The target is a DUF7673 domain-containing protein from Pseudomonadota: MAGIDLDTRAALERLIAVAQGDTGQSRHVADLLLAWINTCESGGFDPTSLWAIDDALVADSLRLITWVARNRVYPDELGYGDTFEALWRQWRAHTPLL

The starting design is a 64-residue minibinder: MSLEELYESDLPYEEMIKEFAKVLKEEDMSEKSKKFIAIVYGIAAMKKGMTEEQFEEFLERFLS

Backbone model:
Amino acid sequence: MAGIDLDTRAALERLIAVAQGDTGQSRHVADLLLAWINTCESGGFDPTSLWAIDDALVADSLRLITWVARNRVYPDELGYGDTFEALWRQWRAHTPLL
Amino acid sequence: MSLEELYESDLPYEEMIKEFAKVLKEEDMSEKSKKFIAIVYGIAAMKKGMTEEQFEEFLERFLS
């Protein structure tokens, strides 16, 4: 069972809430989160996107990225499978999930 | 100190870069992941005021 700490889970939940919106920041945060299901090592995330989001969201992003690098756990293993599928449909409508 | 704590610390960037490199080299993650982490933290630090010269020095520790 994956052991995500409360601070990292809170950071993830804040990022998800932003990604579910329809702002300029929402797209950048969604790109970050969706890169996770394409593997964090192969990327799909442009790190300069961090320059386009609030500093608090940058801190949340760094915490999540670091945690994922240490733990190699995917969102469905943490209970966020349906949430990430919905994010994919919102932002990647023409690209089926693998 | 953790990578996250170093990023949020009051350390001068010259000292933070040295400590970050030391901690990151000891992390239990792939070398590819370590390079990605270094790039991401460096780019975030530039937003907070790290200079391009400091960023290039930081990356040379991890990308060469």
């Amino acid at each position: 069972m994956a052991g995500i700490d409360l601070d990292t889970r809170a950071a993830l939940e804040r990022l998800i809430a932003v990604a579910q919106g329809d702002t300029g920041q929402s797209r950048h945060v969604a790109d970050l989160l969706l890169a996770w299901i394409n593997t964090c090592e192969s990327g799909g995330f442009d790190p300069t996107s961090l320059w386009a989001i609030d500093d608090a969201l940058v801190a949340d992003s760094l915490r999540l990225i670091t945690w994922v690098a240490r733990n190699r756990v995917y969102p469905d293993e943490l209970g966020y499978g349906d949430t990430f599928e919905a994010l994919w449909r919102q932002w990647r409508a023409h690209t089926p999930l693998l | 100190m953790s990578l996250e704590e170093l990023y949020e610390s009051d350390l001068p960037y010259e000292e933070m870069i040295k400590e970050f490199a030391k901690v990151l080299k000891e992390e239990d993650m792939s070398e590819k992941s370590k390079k990605f982490i270094a790039i991401v933290y460096g780019i975030a630090a530039m937003k907070k005021g790290m200079t391009e010269e400091q960023f290039e020095e930081f990356l040379e520790r991890f990308l060469s």

The site is mostly helical. The target offers nonpolar side chains at F45, P47, L50, W51, V58, L62, I65 and A69, alongside polar T66 and charged E41, D55, R63 and R70. The binder meets it mainly with helix 3, joined by helix 1 and a loop. All structures and binding effects here are predicted by computation, and none is measured. Each round makes swaps in the parent sequence, the best design so far, and is compared with it.

What happens with Y41->G and A44->I? Predicted binding is greatly reduced, and the parent stays. In the parent, both helix 3 residues rest on target L62, and Y41 hydrogen-bonds to target T66. The variant cannot be placed reliably. Glycine removes the ring and tends to loosen helices, while isoleucine may crowd a space suited to alanine.

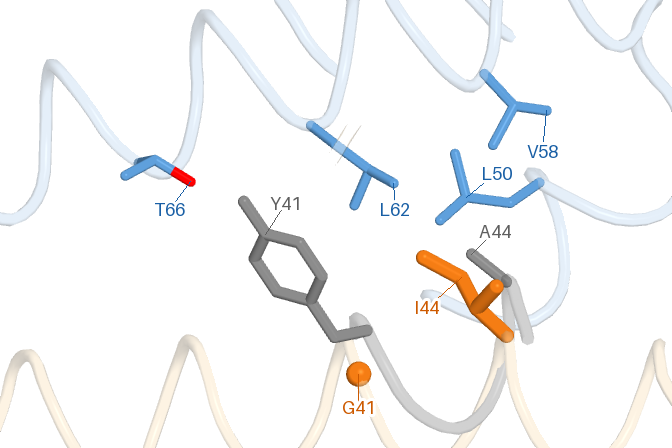
Binder swaps Y41->G and A44->I near target L62 and T66, with old side chains gray, new ones orange and target residues blue. The close-ups each come from a single predicted structure, whose polar contacts are dashed; only those that persist from model to model count as bonds in the text.

How do K32->R and Y41->L fare? They give a predicted loss and are dropped. Leucine still meets target L62 but lacks the hydroxyl that bonded to T66. Binder R32, in helix 3, fails to keep the lysine's contact with target E41. Either missing interaction could matter.

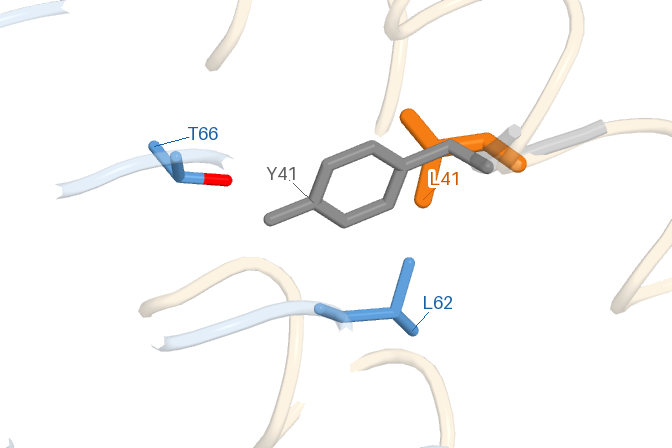
Binder swap Y41->L beside target L62 and T66.

What about E27->K with I43->T? Predicted affinity is much lower, so neither is kept. Binder E27, in the loop, had formed a salt bridge with target R70, and I43, in helix 3, lay against target P47, T48 and W51. No dependable pose emerges, but a lysine facing arginine would plausibly turn attraction into repulsion.

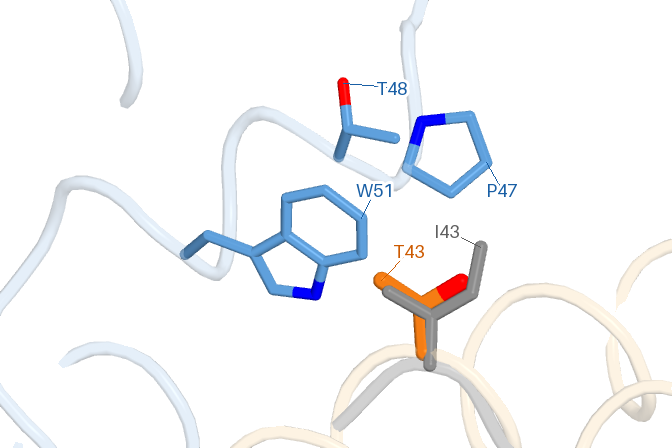
Binder swap I43->T near target P47, T48 and W51.

And if I43->T is paired with E8->L? Predicted binding is improved, and this becomes the parent sequence. In helix 1, binder E8 only grazed target A59, whereas L8 settles against A59 and D55, perhaps helped by shedding a negative charge near that aspartate. Binder E4 also moves its salt bridge from target R70 to R63. T43 keeps the isoleucine's contacts, including the backbone hydrogen bond to target W51. Threonine is thus tolerated, which casts suspicion on E27->K in the previous round.

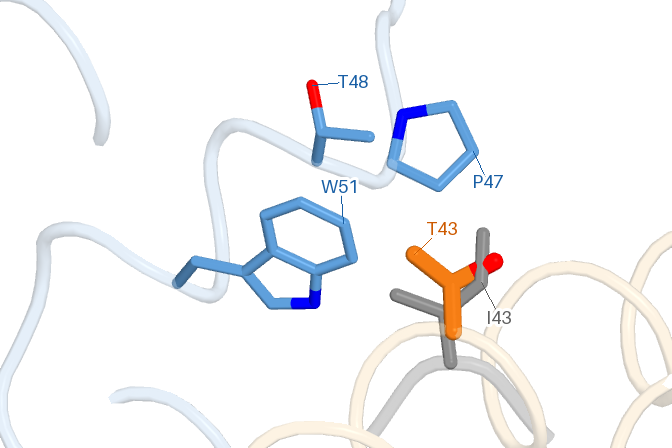
Binder swap I43->T with target P47, T48 and W51.

What follows from Y7->I, E27->D and A44->T? A large predicted loss follows, leaving the parent in place. Binder Y7, in helix 1, had covered target D55, V58 and L62 and hydrogen-bonded to D55, while isoleucine merely brushes L62. D27 retains the bridge to target R70, and T44 makes only light contacts, so the missing tyrosine is the most visible cost.

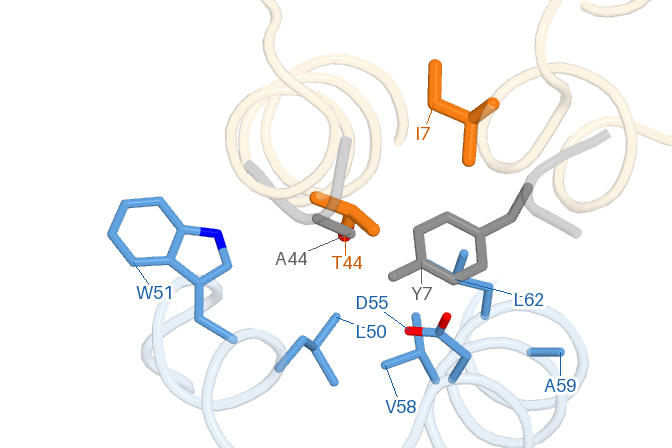
Binder swaps Y7->I and A44->T near target W51, D55, V58 and L62.

How does E27->D do alongside M29->T? The pair is predicted to weaken binding and is set aside. This time the shorter acid loses target R70, which pairs with binder E26 instead. In the same loop, T29 hardly reaches target A69, where methionine had packed. Both positions may benefit from a longer side chain.

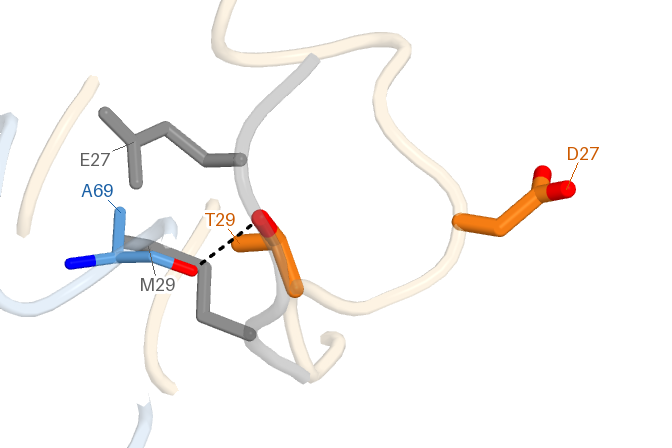
Binder swaps M29->T and E27->D near target A69, with the old binder laid onto the new pose.

Where do Y7->I, L8->F and D28->L lead? Predicted affinity falls sharply, and the parent is retained. Binder I7 has no stable target contact, and F8 leans on target L62 instead of D55 and A59. Loop position 28 only skims target R70, before and after. Again, isoleucine seems unable to replace the reach of the tyrosine ring.

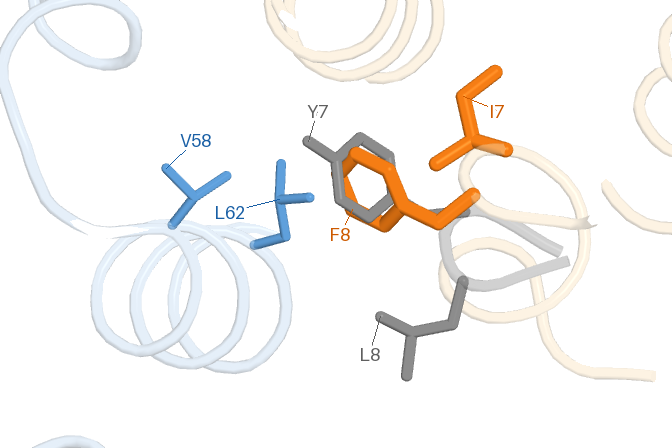
Binder swaps Y7->I and L8->F near target V58 and L62, with the old binder laid onto the new pose.

What comes of E4->L, I17->V and M29->F? The result is a predicted gain, and all three carry forward. Binder L4 gives up the salt bridge to target R63 but packs against that residue and L62. F29 extends the loop's contact from target A69 to R70, suggesting that these arginines also offer useful packing surface. Position 17, in helix 2, stays off the interface. Elsewhere, binder Y41 regains its hydrogen bond to target T66, while Y7 and L8 leave target D55. No single swap can take the credit.

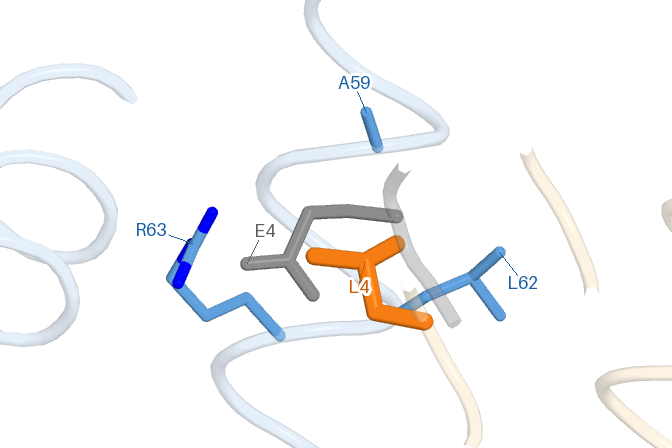
Binder swap E4->L beside target A59, L62 and R63.

What is the effect of L4->I and Y7->L? Predicted binding drops steeply, and both are discarded. Binder L4 had covered target L62 and R63, and Y7 covered V58 and L62. The variant has no trustworthy pose, though the result suggests that greasiness is not enough here and shape matters too.

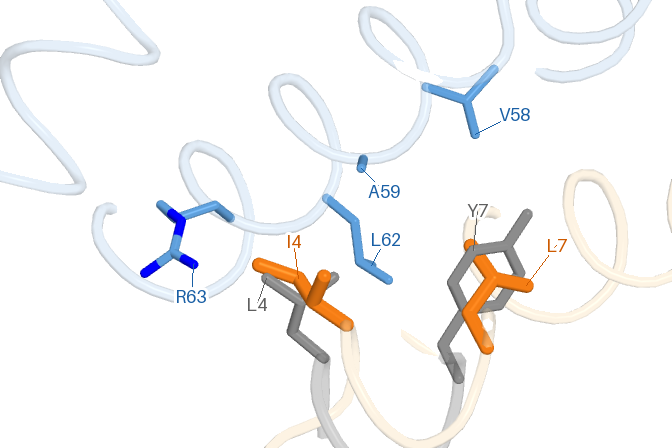
Binder swaps L4->I and Y7->L near target V58, L62 and R63.

How do F36->Y and V40->I turn out? They are predicted to weaken binding greatly, so the parent stands. In helix 3, binder F36 sat firmly on target F45 and I65, which tyrosine only grazes. I40 does gain packing on target F45 and P47. The added hydroxyl may suit this nonpolar patch poorly, or the larger neighbor may displace the ring.

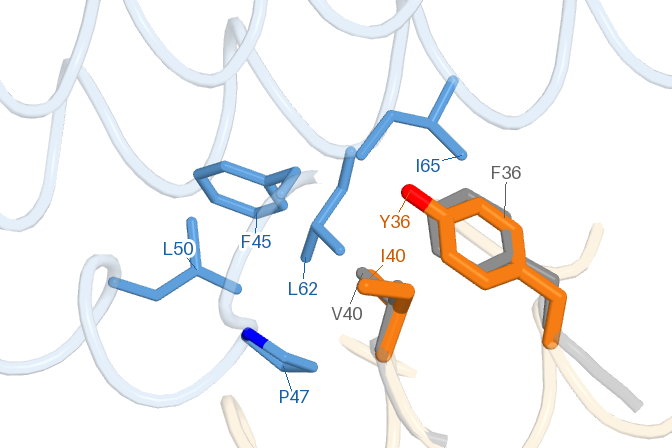
Binder swaps F36->Y and V40->I near target F45, P47 and I65.

What do F20->L, D28->N and T43->V bring? They bring a large predicted loss and go no further. Binder F20 had no steady target contact, D28 brushed target R72, and T43 met target P47, T48 and W51. With no reliable new pose, the contacts leave the loss unexplained. Since isoleucine once served at 43, the missing hydroxyl is not an obvious cause.

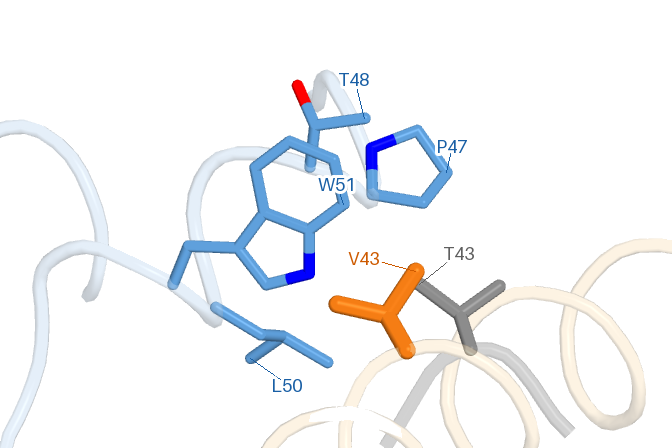
Binder swap T43->V near target P47, T48 and W51.

What if the swaps are Y7->F and F29->L? Predicted affinity is far lower, and the parent is unchanged. Binder F7 keeps target L62 but loses V58, while L29 keeps target R70 but loses A69. Each smaller side chain covers less of the site, which may account for the decline.

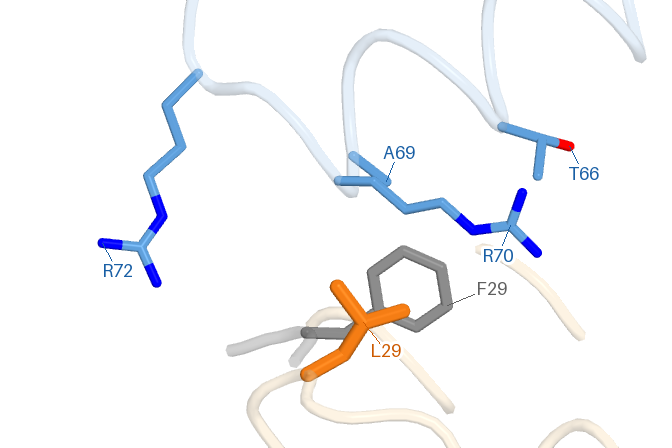
Binder swap F29->L near target A69 and R70.

How does the design respond to L4->W and K47->L? Predicted binding is strongly reduced, and neither swap is adopted. Binder K47, in helix 3, had rested on target W51, hydrogen-bonded to the I53 backbone and formed a salt bridge with D55. Leucine can supply neither polar interaction, and tryptophan may be too bulky beside target L62 and R63. Both ideas are tentative because the variant's placement is uncertain.

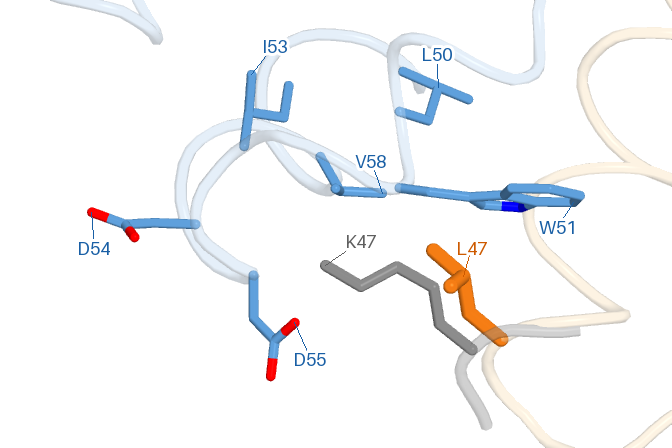
Binder swap K47->L near target W51, I53 and D55.

What about Y13->M and I37->L? Predicted affinity is higher, making this the new parent sequence. Position 13, in helix 2, holds no steady target contact in either form, and binder L37 meets target A69 just as isoleucine did. The contacts do not explain the gain, though leucine's greater liking for helices might steady helix 3.

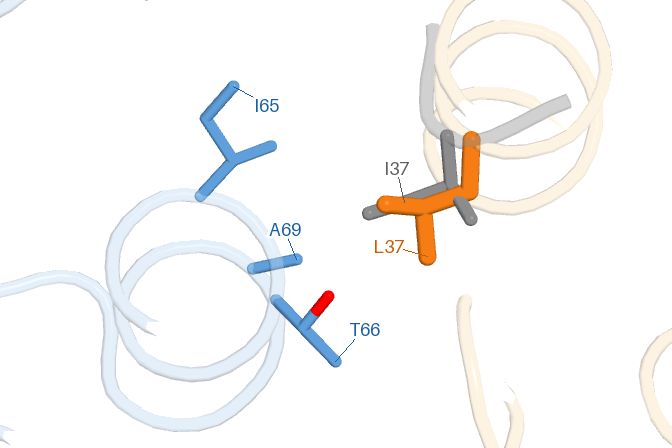
Binder swap I37->L beside target I65, T66 and A69.

What results from L3->I and D10->N? There is a large predicted loss, so the parent stays. Neither binder L3 in helix 1 nor D10 in a loop had a lasting target contact, yet the variant finds no convincing pose. The contacts offer no reason, and an effect on the binder's own fold is only a possibility.

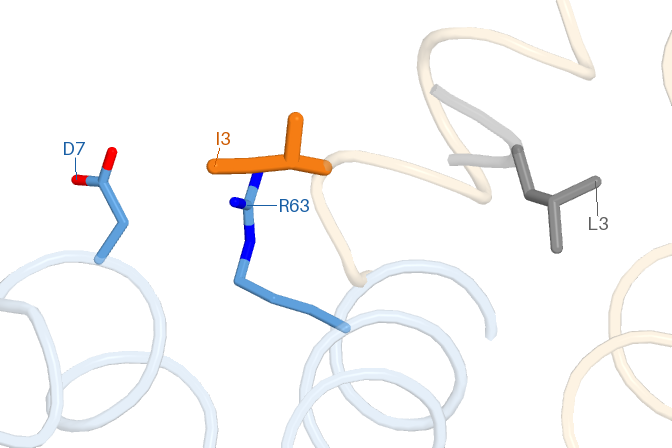
Binder swap L3->I with target D7 and R63, the variant laid onto the earlier design's pose.

How do Y7->N and E27->A play out? Predicted binding is much weaker, and the swaps are rejected. Binder N7 loses the packing on target V58 and L62, and A27 cannot form the salt bridge to target R70. Both side chains are probably too short, and alanine also lacks the charge.

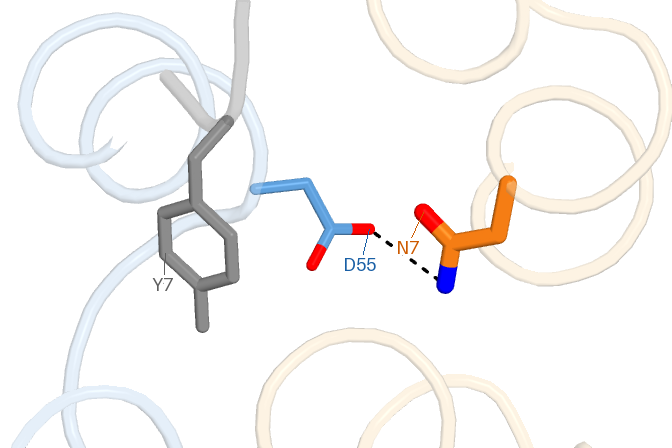
Binder swap Y7->N near target D55, with the old binder laid onto the new pose.

What happens with L37->Y and K47->T? Predicted affinity is greatly lowered, and the parent remains. No credible pose is found. Tyrosine may crowd the spot where leucine met target A69, while short, neutral threonine is unlikely to reproduce the lysine's links to target W51, I53 and D55.

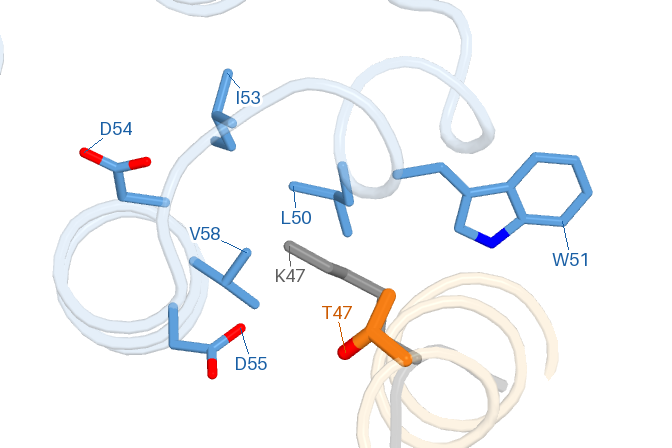
Binder swap K47->T near target W51, I53 and D55.

The best design overall carries E4->L, E8->L, Y13->M, I17->V, M29->F, I37->L and I43->T. Its predicted binding is far stronger than the start's, and its interface is modelled with confidence: MSLLELYLSDLPMEEMVKEFAKVLKEEDFSEKSKKFLAIVYGTAAMKKGMTEEQFEEFLERFLS

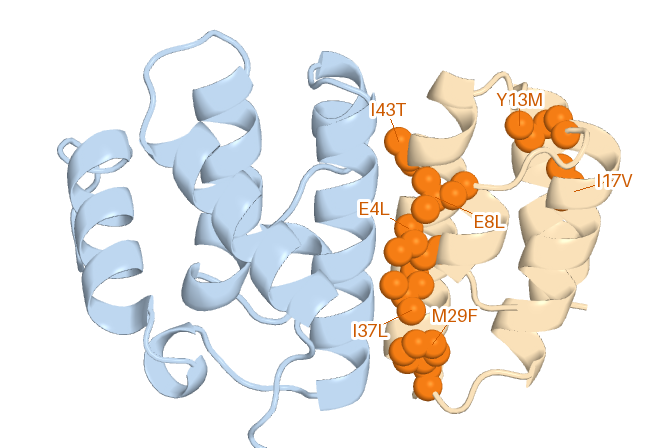
The whole final complex, with the target pale blue, the binder pale orange and side chains that differ from the start as orange spheres.

So what does this target want from a binder? Because the swaps come in groups, lessons about single positions are inferences. The predictions favor close nonpolar packing around target L62, supplied by binder L4, Y7, a small A44 and Y41, whose hydroxyl also reaches target T66. They favor binder F36 on target F45 and I65, V40 on target I65, and L37 and an aromatic F29 at target A69. Around target W51, they favor binder M46 and a compact T43 that keeps its backbone hydrogen bond.

They also favor long, complementary charges, with binder E27 facing target R70 and binder K47 facing target D55. They argue against removing or reversing those charges, replacing either interface tyrosine, or adding bulk at binder positions 36, 37, 40 and 44. Even mild swaps away from the interface deserve caution, since they can accompany large predicted losses.